Biochemist: The target is a NifU-like domain-containing protein from Pseudomonadota.

Target sequence: MSHPPLDSEAGESAALDRIEPIPAESLPLVRDTIERLRPGVQRDGGDLELVAVQDNIVRLRLKGACVGCAMSAQTLGGVRRELVKVLGNPSVRVLPAP

Starting minibinder: SPFPEAHFPAGSLLPLLDHEVIIEAAFLLLKFKVEELKRRGASEAEKRRMQREIERTMRILEEIVREHAPKEIRGALLRRIEEHRRFLIRLLNN

In silico complex, binder last:
Amino acid sequence: MSHPPLDSEAGESAALDRIEPIPAESLPLVRDTIERLRPGVQRDGGDLELVAVQDNIVRLRLKGACVGCAMSAQTLGGVRRELVKVLGNPSVRVLPAP
Amino acid sequence: SPFPEAHFPAGSLLPLLDHEVIIEAAFLLLKFKVEELKRRGASEAEKRRMQREIERTMRILEEIVREHAPKEIRGALLRRIEEHRRFLIRLLNN
């Protein structure tokens, strides 16, 4: 029963304690970034759907047949890295939606 | 950038700077699947298939960590993967 909460300390070391919400003015940039990444995901047999943006969290649904959880997780990690880059916001998190 | 935009999707060779994020995302994806199986009363055969998927996913994550994670955090990441494995197997069978 030592399972930490999803948002606990993973990736939130003391250096990144500040949570910076994604401003509404950045939502088009988030959408455009997701759209830029979709063709590569589609070539791998999957797809991405932007489900929600709340505070610093971007929720994506991964779609497609035969996508394994390890590969899907790597995809989400790559999406986060790109969003951090284009938004200039290292507190951004990308989480899967069911 | 050695990775053009078209090369960021699934299967990218990006450095695993977000090892912790990838481990937690895989855990959440598996947890969603286990919770769905429990809700609909999955058969024993479906549970066995799910257990194999959990084990395969965790082995892939361990390989990634051993190959790419900095030595300083490798042990902690492997312990996290094992904690997730045990939690998911317990969840699946209860």
């Amino acid at each position: 029963m030592s399972h930490p909460p999803l948002d606990s300390e993973a990736g939130e070391s003391a250096a990144l304690d500040r949570i910076e919400p994604i401003p509404a003015e950045s939502l088009p940039l988030v959408r455009d970034t997701i759209e830029r990444l979709r063709p590569g995901v589609q070539r791998d047999g999957g797809d991405l759907e932007l489900v929600a943006v709340q505070d610093n969290i971007v929720r994506l649904r991964l779609k497609g047949a035969c996508v394994g959880c390890a590969m899907s997780a790597q995809t989400l990690g790559g999406v986060r890295r790109e969003l951090v880059k284009v938004l200039g916001n290292p507190s951004v998190r990308v989480l899967p939606a069911p | 950038s050695p990775f053009p935009e078209a090369h960021f999707p699934a299967g990218s060779l990006l450095p695993l700077l977000d090892h912790e994020v990838i481990i937690e995302a895989a855990f959440l994806l598996l947890k969603f699947k286990v919770e769905e199986l429990k809700r609909r009363g999955a058969s024993e055969a479906e549970k066995r298939r799910m257990q194999r998927e959990i084990e395969r996913t965790m082995r892939i994550l361990e390989e990634i960590v051993r190959e790419h994670a900095p030595k300083e955090i490798r042990g902690a990441l492997l312990r996290r993967i094992e904690e997730h494995r045990r939690f998911l197997i317990r969840l699946l069978n209860n």

Structural biologist: None of these binders was made or assayed; their structures and binding outcomes are all predictions.

Biochemist: How does the binder fare with E24Y and L30Y, both in helix 1?

Structural biologist: It is expected to be a far weaker binder. Originally, E24 has no steady partner and L30 rests against target C69. With the tyrosines, the binder cannot be placed reliably. Their bulk may be responsible, but neither is tried alone.

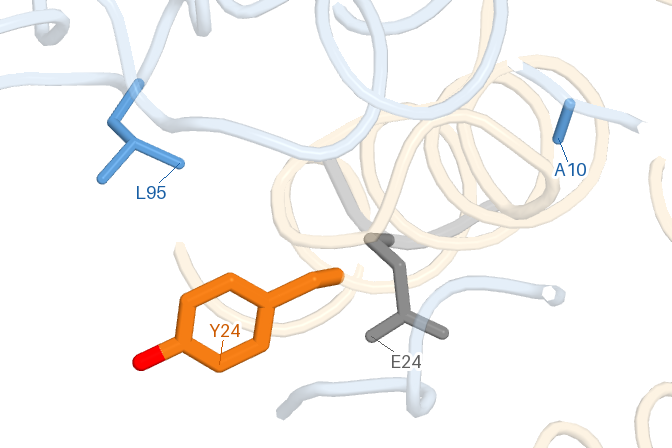
E24Y near target A10 and L95, with the old side chain gray, the new one orange and target residues blue. Throughout, dashed lines are the polar contacts of just the one model drawn; the text follows the consensus of the predictions, so the two can differ.

Biochemist: What about L30P with F32R?

Structural biologist: That mutant is far inferior by the score, with no dependable binding mode. Proline probably distorts helix 1 where it meets target C69, while arginine replaces a ring lying against target P96, A97 and P98.

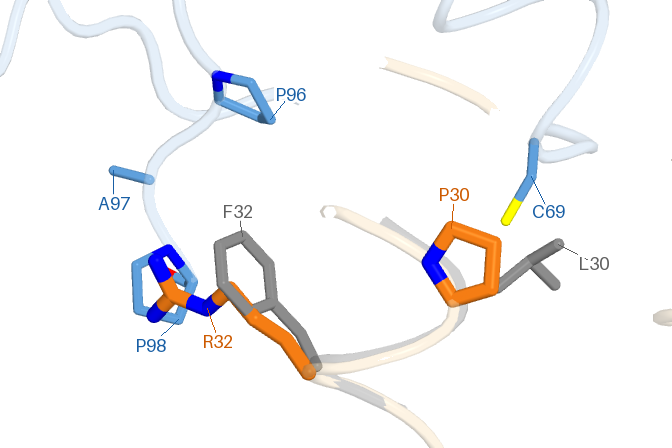
L30P and F32R laid onto the earlier pose, with target C69 and P96 to P98.

Biochemist: And L29W with F32V?

Structural biologist: A much weaker binder is expected, and its placement is uncertain. Binder L29 normally nestles among target L62, C69, S72 and P96. Tryptophan may overfill that space, while valine may cover less of the target's tail than F32 does.

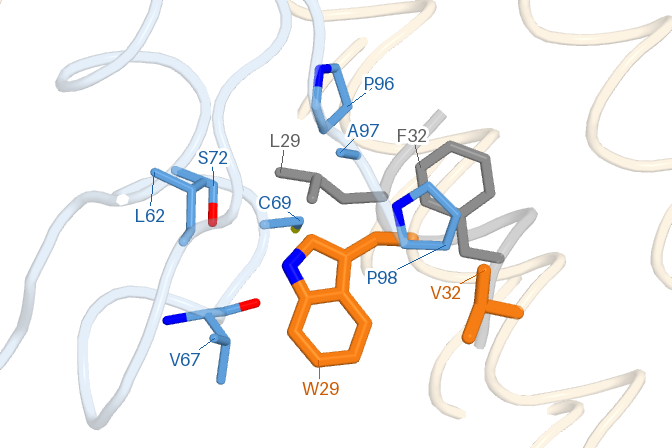
L29W and F32V with target L62, C69, S72 and P96 to P98.

Biochemist: Suppose F27L accompanies L29F.

Structural biologist: The score rates this far inferior. The replacements alter both the ring that meets target H3 and the leucine beside target C69. Without a trustworthy complex, I cannot say which matters more.

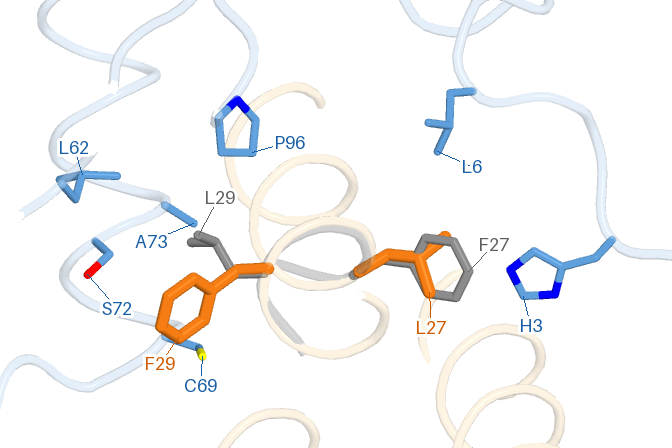
F27L and L29F overlaid on the earlier pose, near target H3, L62, C69 and P96.

Biochemist: What do A6F and F32S do?

Structural biologist: They are expected to give a far weaker binder, with no clear docking position. Binder A6, in the opening loop, has no steady contact to lose. I suspect the small, polar serine, a poor substitute for a ring against the target's prolines.

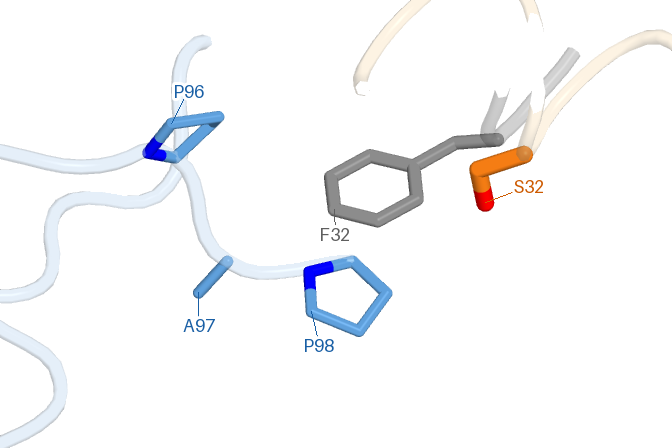
F32S beside target P96, A97 and P98.

Biochemist: How about E5Q in the loop and E53Q in helix 2?

Structural biologist: This mutant is inferior by the score. Each replacement removes a negative charge. Previously unengaged, position 5 now grazes target Q74 and R81, while position 53 still just brushes target C69. The binder shifts, bringing F8 against target V79 and giving D18 a salt bridge to target R81. Those gains don't explain the decline.

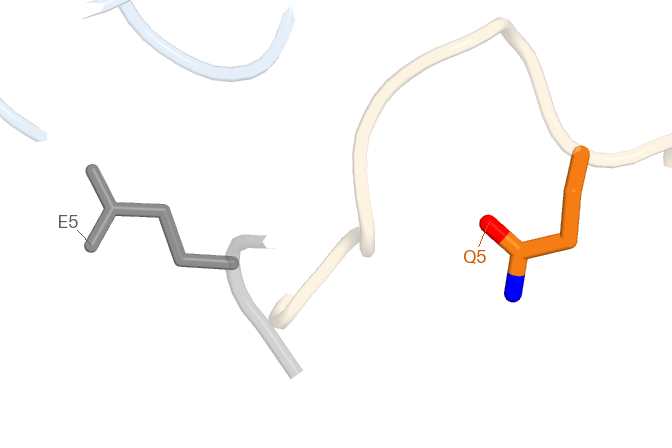
E5Q, with the old binder laid onto the new pose.

Biochemist: And A10Y with L28T?

Structural biologist: Expect a much weaker binder, whose position is unresolved. Binder A10 has no regular partner, but L28 lies against target L6 and P96. Threonine is shorter, more polar and less suited to a helix, which could undermine that packing.

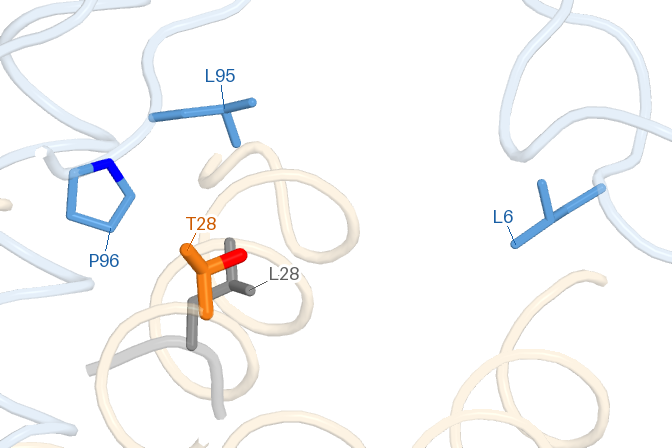
L28T near target L6, L95 and P96.

Biochemist: What happens with F32M and T57N?

Structural biologist: The result is far inferior by the score, and no convincing complex emerges. Methionine is hydrophobic but lacks the flat face of F32. Asparagine removes the methyl group of T57, which meets target C69 and A70 from helix 2. Either loss could matter.

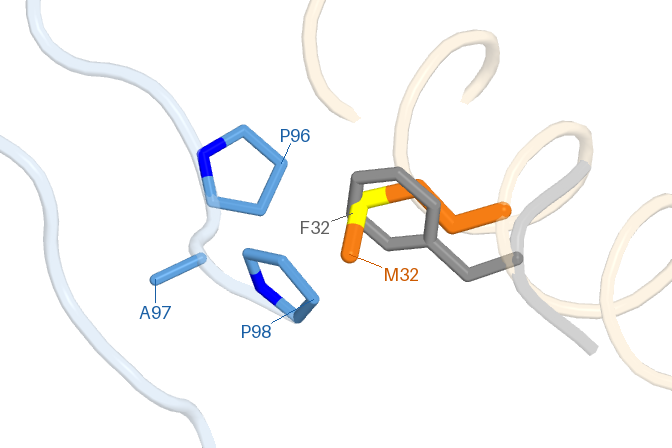
F32M alongside target P96, A97 and P98.

Biochemist: What if A10Y is paired with I22Y?

Structural biologist: It is expected to be a weaker binder. Y22 keeps the isoleucine's contacts with target A73 and Q74 and adds a hydrogen bond to the backbone of target A70, while Y10 skims target Q74. However, the binder moves, separating V21 from target R80 and I64 from target Q74. The new bond may not repay that lost packing.

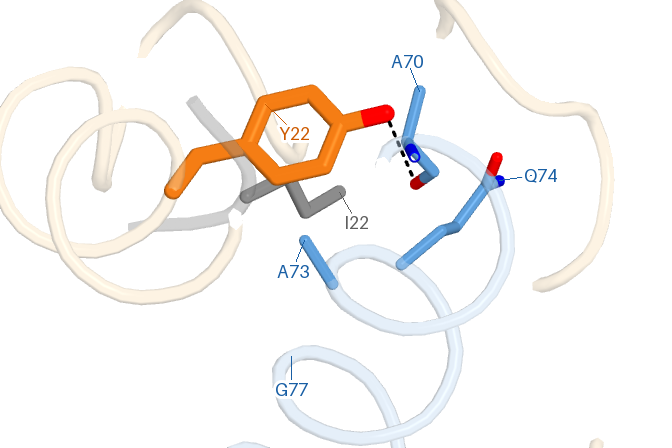
I22Y among target A70, A73, Q74 and G77.

Biochemist: How do P9S and F27T compare?

Structural biologist: This mutant is superior by the score and becomes the working design. Loop position 9 has no steady contact before or after, and T27 gives up the phenylalanine's contact with target H3. The binder settles differently, but the contacts at these positions don't account for the gain.

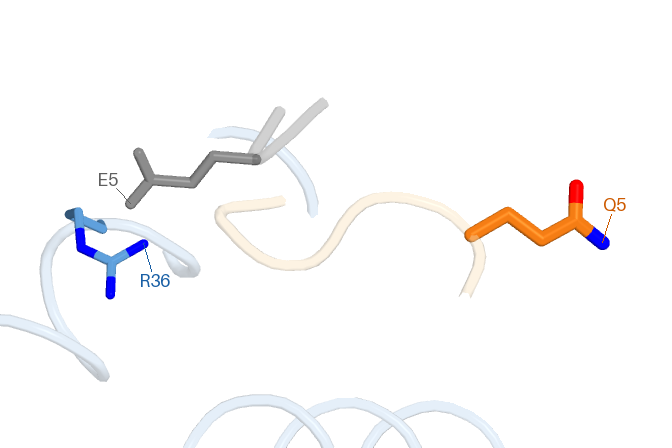
P9S, with the previous binder superimposed on the new pose.

Biochemist: On that background, what about E24T and L29R?

Structural biologist: A far weaker binder is expected, with no reliable placement. In the working design, E24 forms a salt bridge with target R93, and L29 sits against target C69, S72 and P96. The pair removes that bridge's acid and probably forces a charge into a largely nonpolar site.

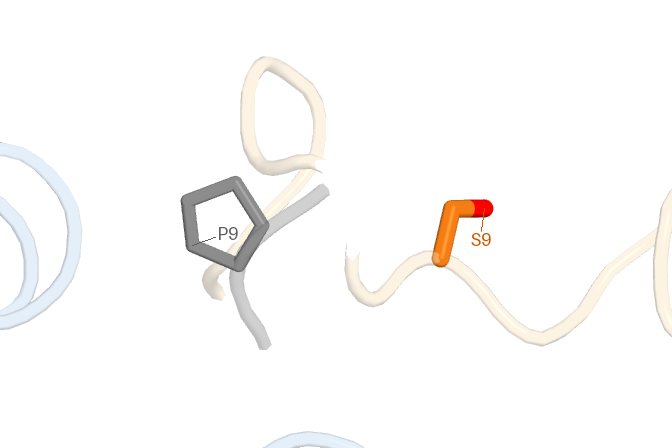
E24T and L29R are the replacements here, while the view shows P9S with the old binder laid onto the new pose.

Biochemist: Where do E24T and L29R sit?

Structural biologist: Both lie in binder helix 1, and neither is kept.

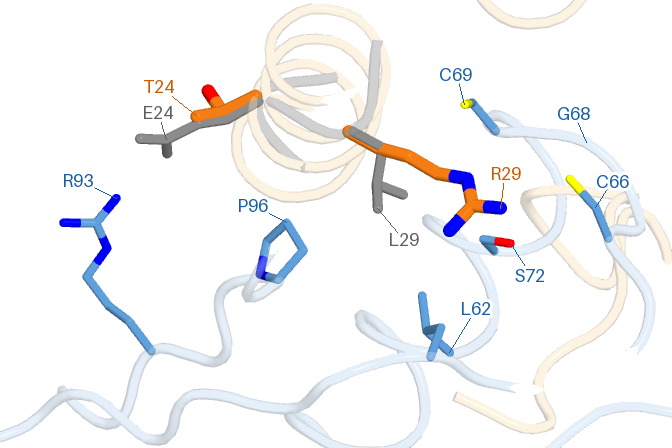
E24T and L29R laid onto the earlier pose, with target C69, S72, R93 and P96.

Biochemist: And A10N with A26I?

Structural biologist: That is far inferior by the score, and the binding mode becomes uncertain. Binder A26 only grazes target C69 and A73, so it may occupy a gap too narrow for branched isoleucine. The loop replacement could also contribute.

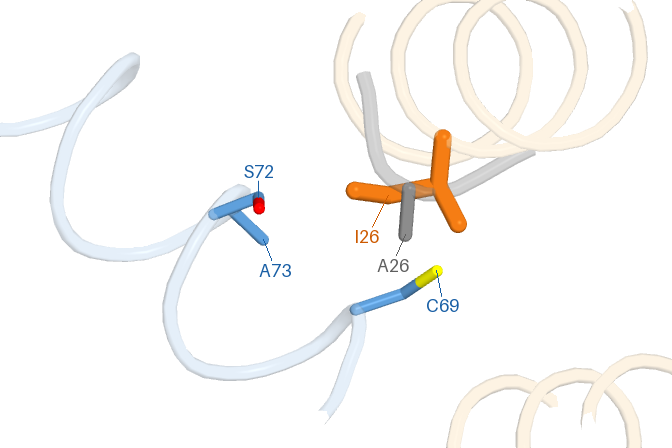
A26I near target C69, S72 and A73.

Biochemist: What comes of L17A and V21N?

Structural biologist: This mutant is expected to be a much stronger binder and becomes the working design. N21 retains the valine's packing against target R80, and its amide adds a hydrogen bond to the backbone of target V94. A17 lightly touches target R80, whereas L17 has no steady partner. As the binder shifts, its F3, E24 and A25 gain contacts with target T75, L95 and L76, respectively, while I22 leaves target Q74. The hydrogen bond plausibly helps, but neither replacement is isolated.

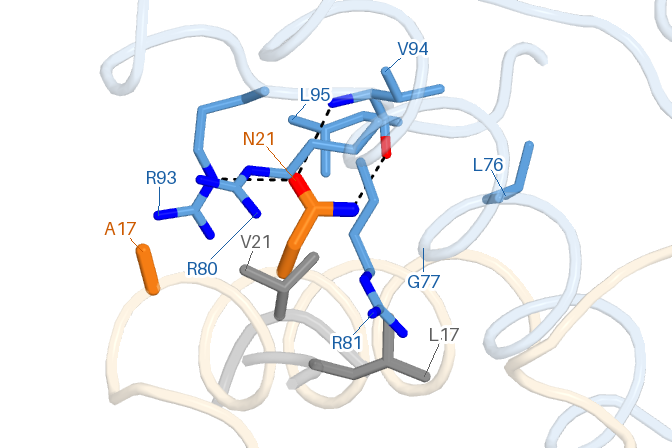
L17A and V21N with target L76, R80, R81, V94 and L95.

Biochemist: What about L30M with A45E?

Structural biologist: The score is about level, so neither is kept. Methionine meets target C69 as leucine does, and position 45 in helix 2 stays unengaged.

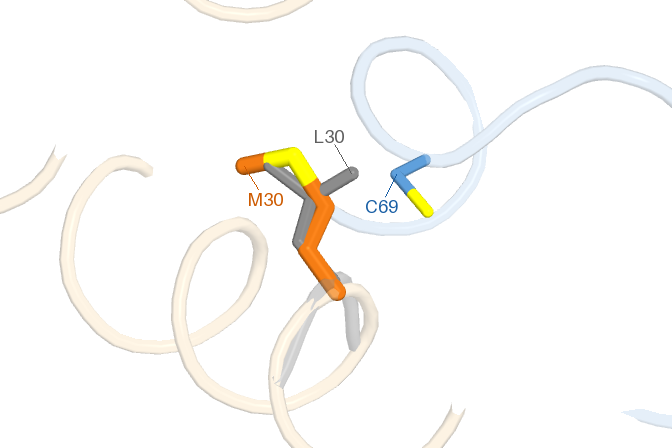
L30M beside target C69.

Biochemist: And F8R with L29F?

Structural biologist: Predicted binding is essentially unchanged, and the working design stays. R8 loses the phenylalanine's faint contact with target Q74. F29 keeps the leucine's partners and also reaches target A73 and L76. Meanwhile, binder I22 regains target Q74, and binder A25 loses target L76. Phenylalanine can therefore fit at 29, so its earlier result may reflect the different background or companion replacement.

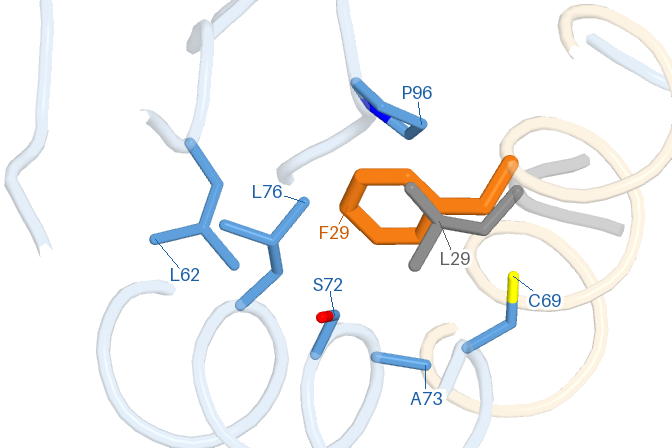
L29F among target L62, C69, S72, A73, L76 and P96.

Biochemist: Which design ranks highest overall?

Structural biologist: The one carrying P9S, L17A, V21N and F27T, expected to be a far stronger binder than the start: SPFPEAHFSAGSLLPLADHENIIEAATLLLKFKVEELKRRGASEAEKRRMQREIERTMRILEEIVREHAPKEIRGALLRRIEEHRRFLIRLLNN

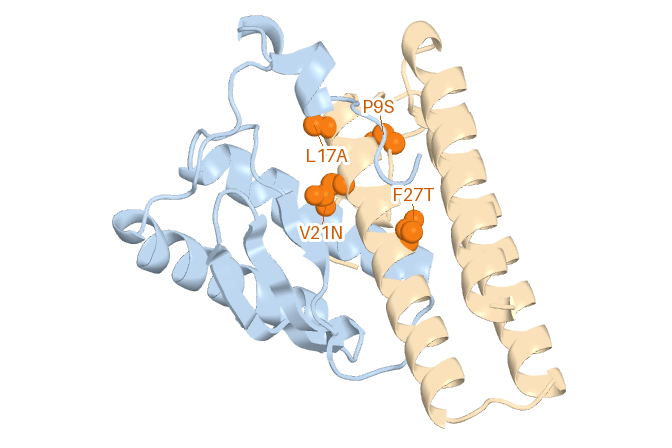
The final complex, with the target pale blue, the binder pale orange and side chains that differ from the start as orange spheres.

Biochemist: What does this target want from a binder?

Structural biologist: The predictions favor a hydrophobic face on helix 1: I22 and A25 against target A73, L28 and an aromatic F32 along the target's tail, and L29 and L30 around target C69. Beside it, they favor acidic D18 for target R80 and R81, acidic E20 and E24 for target R93, and asparagine at 21 for the backbone of target V94. Binder F3 covers a nonpolar patch including target L37, V41 and V79, while T57, I60 and I64 add packing from helix 2.

Because the replacements come in pairs, the cautions are tentative. The predictions disfavor mutants that replace F32, enlarge A26, or put tyrosine at 22, threonine at 28, tryptophan or arginine at 29, or proline or tyrosine at 30.